Design review of an antibody Fv against a ubiquitin-like protease family protein

The target is a Hyphomicrobiales protein containing a ubiquitin-like protease family domain. Its binding site consists mostly of loops, with a few helical residues. All complexes described here are computer models, and the binding outcomes are predictions drawn from them, not measurements.

Target sequence: MADARRTDFVFLPLNNAALGEQGTHWSLLFVDLRGSQPLAYHYDSSGGQNSALAQELAAKLGARLRPVLMAQQDNDYDCGVFVLDATRALTARLAEAEPPTGRPLHLDTLVADRQALLDRLSPHIGSGP

Starting Fv: VH: QVQLQESGPGLVKPSETLSLTCTVSGFSVLNSLLHWVRQAPGKGLEWLGVIQGSGITAYNTPFTSRLTISVDTSKNQFSLKLSSVTAADTAVYYCARTGPQEPEHWGQGTLVTVSS VL: EIVLTQSPDFQSVTPKEKVTITCRASQSVGSELHWYQQKPDQSPKLLIKHASILASGIPSRFSGSGSGTDFTLTINSLEAEDAATYYCQQNYDQVKTFGQGTKLEIK

Binder residues carry H: for the heavy chain or L: for the light chain, and target residues have no prefix. Numbering is sequential along each chain. At the start, CDR-H2 lies along the target loop from Pro67 to Gln72, while CDR-L3 reaches Arg93, Arg103, Asp108 and Thr109. Each round is compared with the working design, the best so far, and its changes carry forward only where stated.

Round 1 changes H:Ser32 to Tyr in CDR-H1 and H:Pro100 to Asp in CDR-H3. Both original residues graze Gln72, and the proline also brushes Phe82 and Leu110. Given these changes, the binder is predicted to bind worse. No reliable pose emerges. A carboxylate may be unwelcome beside hydrophobic residues, but the tyrosine could equally be responsible.

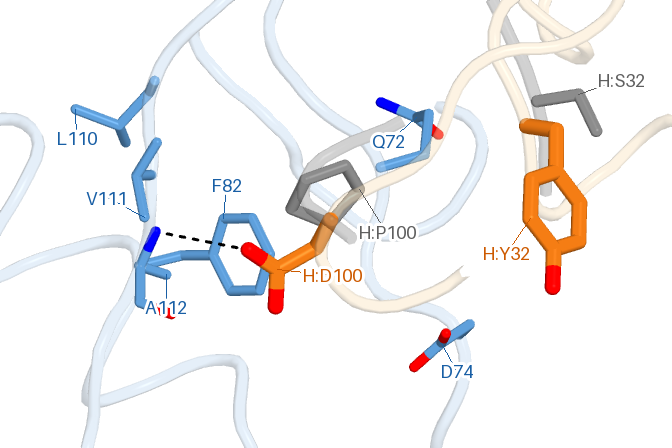
H:Ser32 to Tyr and H:Pro100 to Asp near Gln72, Phe82 and Leu110, with old side chains gray, new ones orange and target residues blue. The close-ups each come from a single predicted structure, whose polar contacts are dashed; only those that persist from model to model count as bonds in the text.

Round 2 changes L:Ser28 to Asn and L:Gly30 to Tyr in CDR-L1. The serine has no stable contact, and the glycine just reaches Glu96. Afterward, the binder is predicted to hold on about as tightly as the working design. The tyrosine rests against Glu96, apparently adding little.

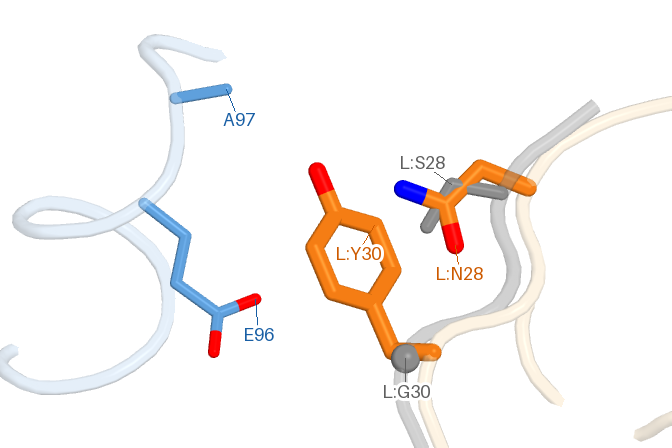
L:Ser28 to Asn and L:Gly30 to Tyr, with Glu96 and Ala97.

Round 3 changes L:Gln94 to His in CDR-L3, where the glutamine skims Pro104 and His106. This variant is predicted to bind more tightly and becomes the working design. The histidine packs against His106, and contact between the rings may outweigh the loss of a hydrogen bond from L:Asn91 to Thr109.

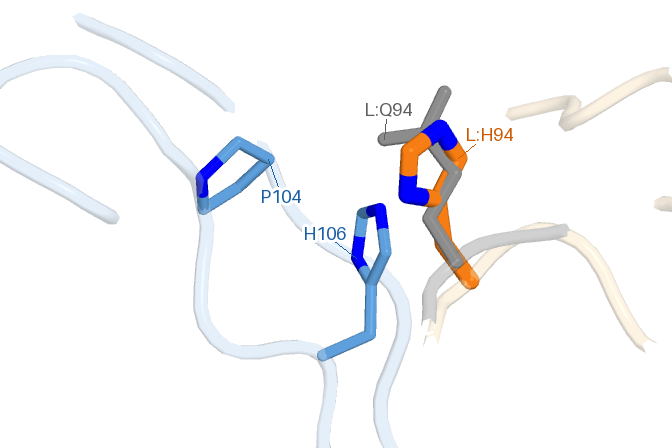
L:Gln94 to His, with Pro104 and His106.

Round 4 changes H:Ser32 to Asp, replacing the serine that grazes Gln72. Predicted affinity is greatly diminished, and the binder cannot be placed with confidence. Repulsion from nearby Asp74 is possible, although both the tyrosine and aspartate variants could also suffer from limited room.

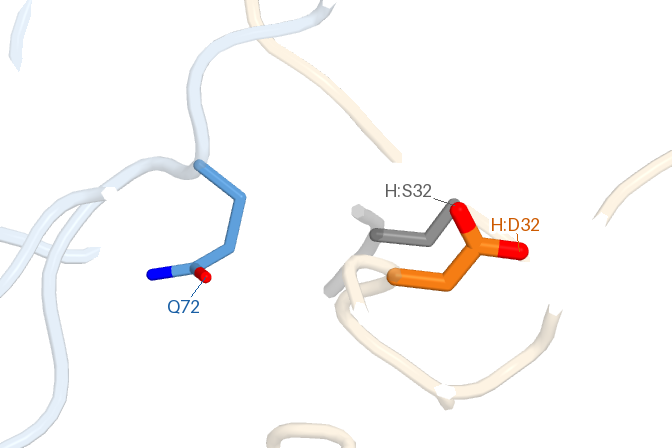
H:Ser32 to Asp, with Gln72.

Round 5 changes H:Ile56 to Val and H:Ala58 to Lys in CDR-H2. The isoleucine covers Pro67, Val68 and Leu69, and the alanine lightly touches Leu69. With both changes in, computed affinity falls. The pose is uncertain, but trimming a hydrophobic side chain and adding a charge could each disfavor this nonpolar patch.

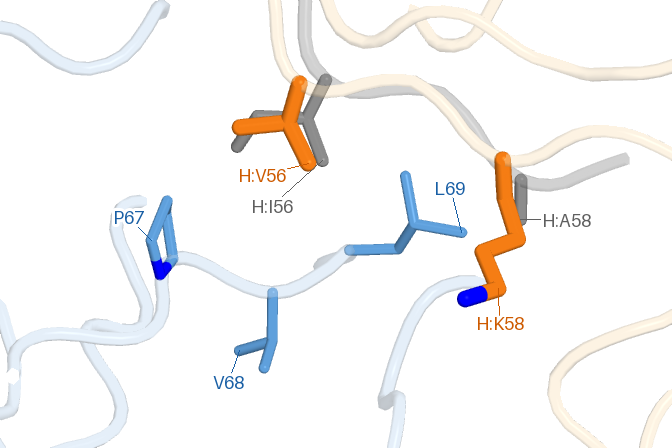
H:Ile56 to Val and H:Ala58 to Lys, with Pro67, Val68 and Leu69.

Round 6 changes L:Tyr92 to Trp and L:Lys96 to Tyr in CDR-L3. L:Tyr92 meets Arg93 through packing and a backbone hydrogen bond, and the lysine forms a salt bridge with Asp108. The model suggests that the pair hinders recognition. Tryptophan keeps the Arg93 contacts, and the new tyrosine packs against and hydrogen-bonds to Asp108. L:Asn91 gains hydrogen bonds, but these probably fail to repay the lost salt bridge and the loss of L:His94 packing against His106.

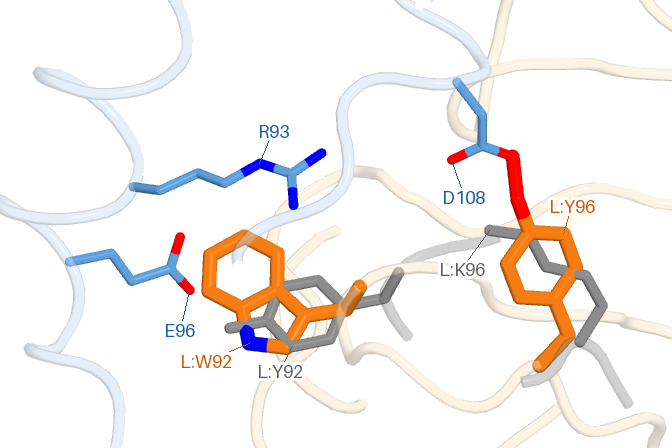
L:Tyr92 to Trp and L:Lys96 to Tyr, with Arg93, Glu96 and Asp108.

Round 7 changes H:Gln52 to Leu and H:Ser54 to Phe in CDR-H2. The glutamine hydrogen-bonds to the Met70 backbone and lies against Gln72, while the serine sits on Gly47. So altered, the binder is expected to bind far worse. No dependable pose results. Leucine's side chain cannot make that hydrogen bond, and phenylalanine may crowd Gly47.

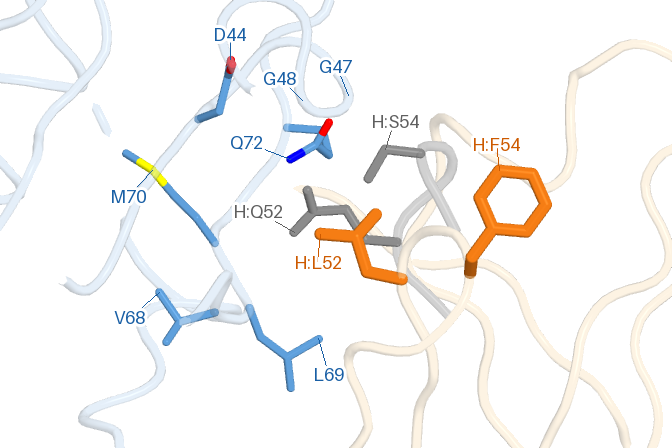
H:Gln52 to Leu and H:Ser54 to Phe, with Gly47, Met70 and Gln72.

Round 8 changes H:Leu33 to Lys in CDR-H1 and L:Lys96 to Met. Both original residues meet Asp108, the leucine by packing and the lysine by its salt bridge. Afterward, the binder is expected to hold on far more loosely. Its placement is unresolved, but a lysine supplied from the heavy chain seems unable to replace the original arrangement.

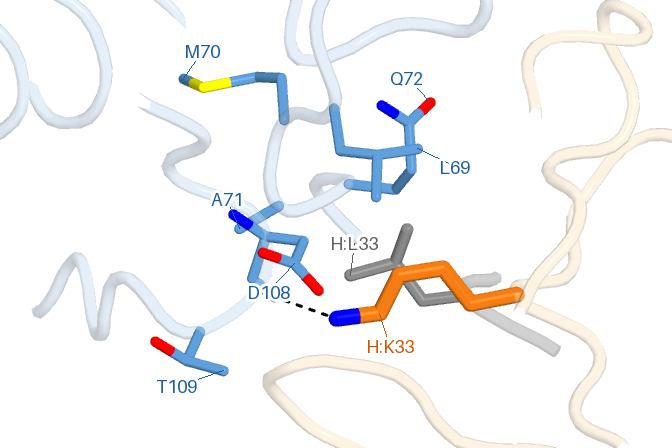
H:Leu33 to Lys, with Gln72, Asp108 and Thr109.

Round 9 changes H:Asn31 to Arg in CDR-H1 and H:Glu102 to Lys in CDR-H3. The asparagine brushes Gln72 and Gln73, and the glutamate has no lasting contact. This variant is predicted to bind far more tightly, and both changes carry forward. The arginine forms a salt bridge with Asp76, hydrogen-bonds to the Asn75 backbone and packs against Ser46. The lysine lies against Asp74, which H:Gln101 now also engages, and H:Pro100 reaches Val111, though L:Tyr92 loses its bond to Arg93. Added positive charge probably complements this acidic loop, but neither change is tested alone.

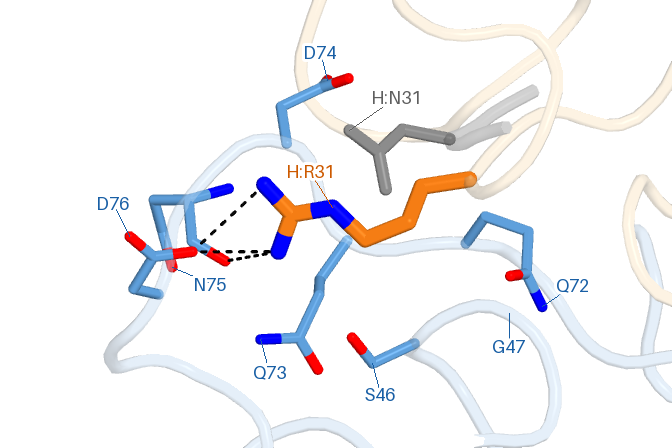
H:Asn31 to Arg, with Ser46, Asp74, Asn75 and Asp76.

Round 10 changes H:Ile56 to Gly and L:Ser28 to Phe. The isoleucine spans Pro67 to Leu69, while the serine has no regular partner. With these changes in place, predicted affinity falls. Glycine hardly reaches the patch and phenylalanine finds no stable contact, so lost hydrophobic packing is the likeliest cause.

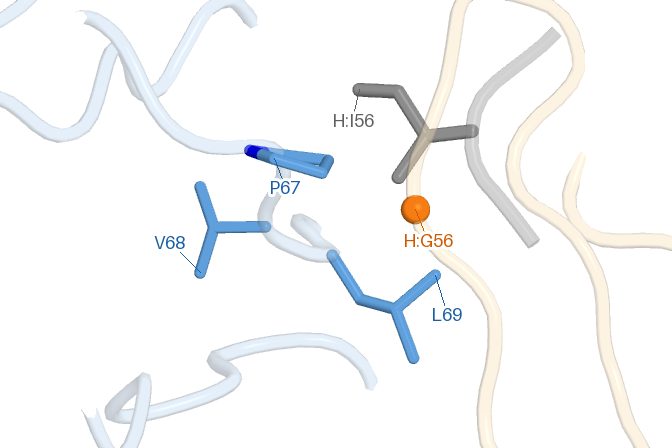
H:Ile56 to Gly, with Pro67, Val68 and Leu69.

Round 11 changes H:Val50 to Gly in CDR-H2 and L:Tyr92 to Val. H:Val50 rests on Leu69, and the tyrosine now only grazes Arg93. Modeling suggests that the changes impair recognition. L:Val92 restores packing and the backbone bond to Arg93, but the glycine nearly lets go of Leu69, which plausibly costs more. Contacts with Ser46 and Gly47 also disappear.

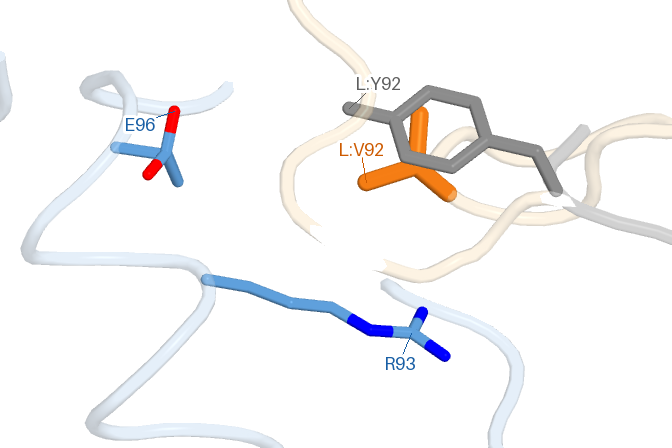
L:Tyr92 to Val, with Arg93 and Glu96.

Round 12 changes H:Gln52 to Tyr, replacing the partner of Gln72 and the Met70 backbone. Given this change, the binder is predicted to bind far worse. There is no trustworthy pose, but a bulky ring probably cannot put its hydroxyl where the glutamine amide sits.

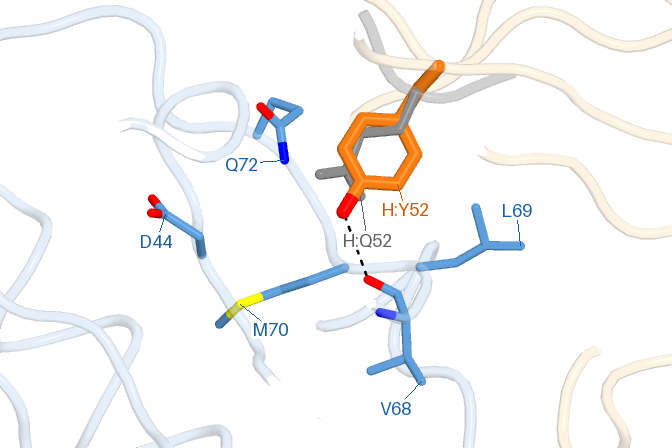
H:Gln52 to Tyr, with Leu69, Met70 and Gln72.

Round 13 changes H:Leu33 to Ile and, in CDR-L2, L:His50 to Tyr. The leucine touches Asp108, and the histidine packs against Thr109 and hydrogen-bonds to its backbone. Afterward, the modeled binder holds on about as tightly as the working design. Isoleucine keeps Asp108 and adds Gln72, while tyrosine keeps the hydrogen bond and shifts its packing to Val111. Both seem to fill much the same roles as before.

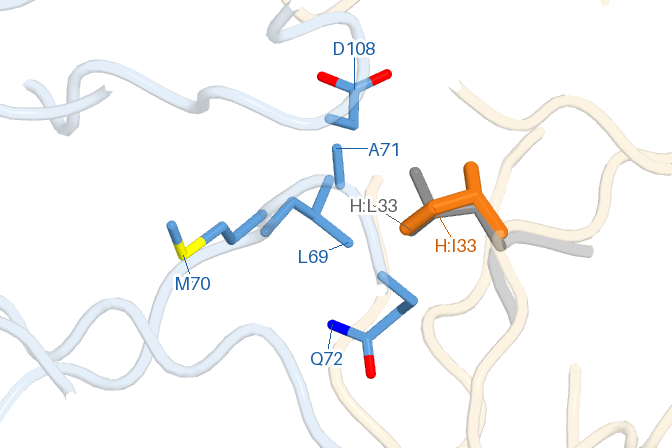
H:Leu33 to Ile, with Gln72 and Asp108.

Round 14 changes H:Ser32 to Tyr and H:Gln52 to Asn. The serine skims Gln72, while the glutamine packs there and bonds to the Met70 backbone. Predicted affinity is sharply diminished. The tyrosine packs against and hydrogen-bonds to Asp74, but H:Arg97 loses its salt bridge to that residue. Asparagine touches Leu69 and Gln72 without bonding to Met70, presumably because it is too short. Either change could contribute.

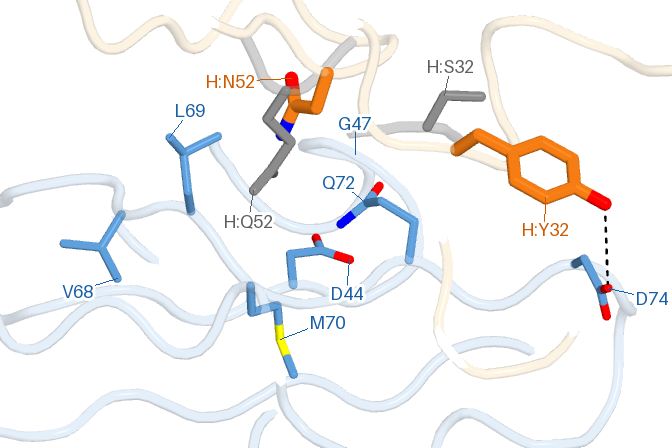
H:Ser32 to Tyr and H:Gln52 to Asn, with Met70, Gln72 and Asp74.

Round 15 changes H:Phe27 to Leu, at a CDR-H1 position with no consistent target contact. With leucine there, computed affinity falls. It makes no stable contact either, yet H:Leu30 leaves Gly47, H:Arg31 trades Ser46 for Asp74, and the H:Arg97 salt bridge breaks. The phenylalanine may support the loop's shape from within.

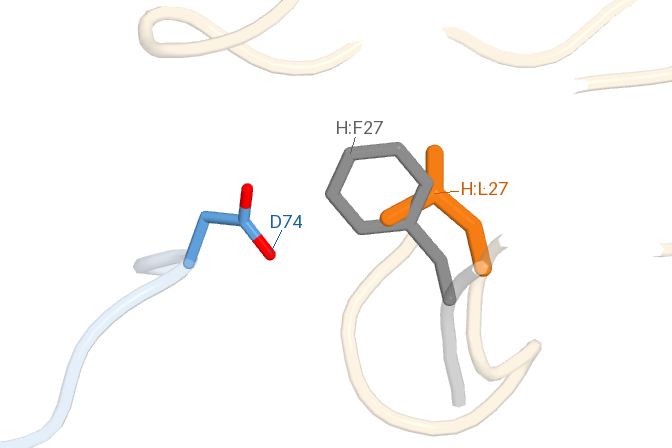
H:Phe27 to Leu, with Asp74.

Round 16 changes L:Tyr92 to Phe, removing the hydroxyl from a residue that brushes Arg93. The model suggests that recognition is essentially unaffected. Phenylalanine makes no lasting contact, so the tyrosine's light touch probably contributes little.

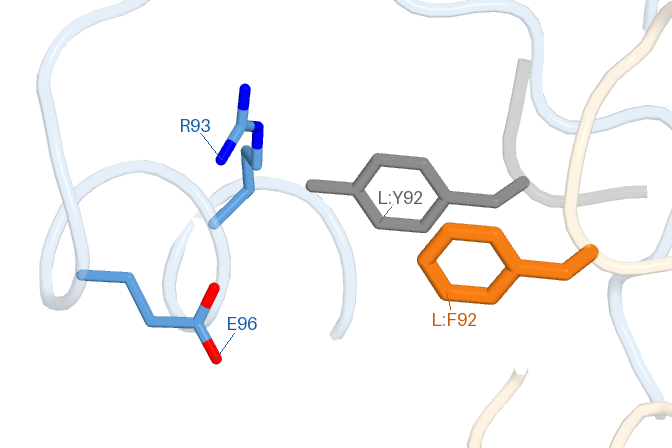
L:Tyr92 to Phe, with Arg93 and Glu96.

Round 17 changes L:Asn91 to His and L:Tyr92 to Arg in CDR-L3. The asparagine lies against Thr109, and the tyrosine grazes Arg93. Given both, the binder is predicted to bind better, and they are kept. The histidine retains the Thr109 packing and adds a hydrogen bond. The arginine forms a salt bridge with Glu96 and packs against Arg93 despite their like charges. Together, the new bonds seem to outweigh that repulsion and the lost contact between H:Pro100 and Val111.

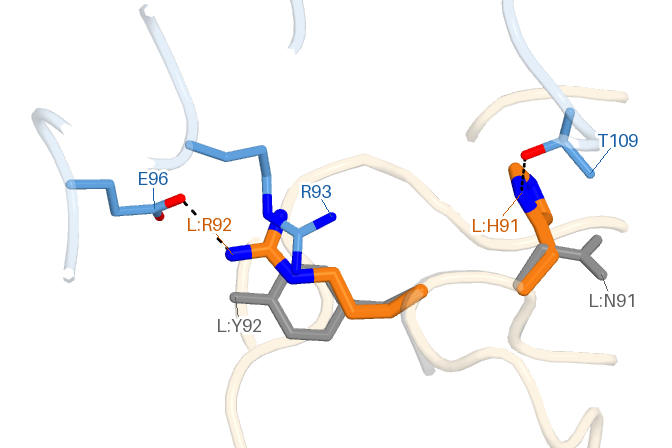
L:Asn91 to His and L:Tyr92 to Arg, with Arg93, Glu96 and Thr109.

The best design overall combines H:Asn31 to Arg, H:Glu102 to Lys, L:Asn91 to His, L:Tyr92 to Arg and L:Gln94 to His. It has a confidently modeled interface and is predicted to bind far better than the start.

Final Fv: VH: QVQLQESGPGLVKPSETLSLTCTVSGFSVLRSLLHWVRQAPGKGLEWLGVIQGSGITAYNTPFTSRLTISVDTSKNQFSLKLSSVTAADTAVYYCARTGPQKPEHWGQGTLVTVSS VL: EIVLTQSPDFQSVTPKEKVTITCRASQSVGSELHWYQQKPDQSPKLLIKHASILASGIPSRFSGSGSGTDFTLTINSLEAEDAATYYCQQHRDHVKTFGQGTKLEIK

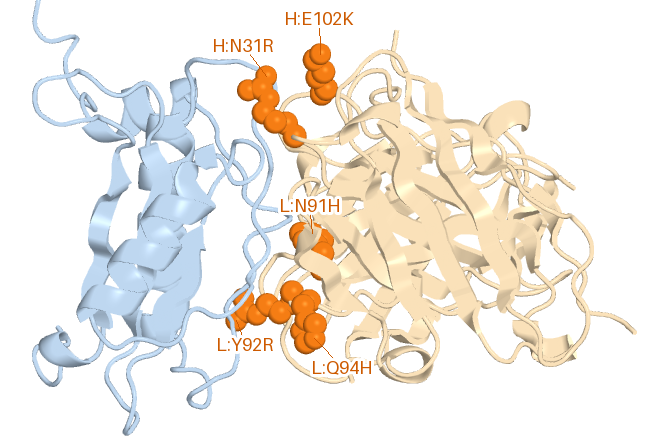
The whole final complex, with the target pale blue, the binder pale orange and side chains that differ from the start as orange spheres.

The predictions favor a binder that meets this target's acidic residues with well-placed positive charge: H:Arg31 at Asp76, H:Arg97 and H:Lys102 at Asp74, L:Lys96 at Asp108 and L:Arg92 at Glu96. They also favor H:Gln52 for its reach to the Met70 backbone, since every variant replacing it fares far worse. The patch from Pro67 to Leu69 suits aliphatic side chains such as H:Val50 and H:Ile56, and leucine or isoleucine serves at H:33. Polar rings at L:His94 and L:His91 suit His106 and Thr109, respectively. Several of these preferences rest on paired changes.

The models argue against aspartate at H:32, against losing the Asp108 salt bridge, and against shrinking the CDR-H2 hydrophobic residues or H:Phe27. Tyrosine at H:32 is also suspect, though never tested alone. Extra aromatic contact at L:30 brings no predicted gain, and new contacts are best sought where they leave the existing salt bridges and the Met70 hydrogen bond intact.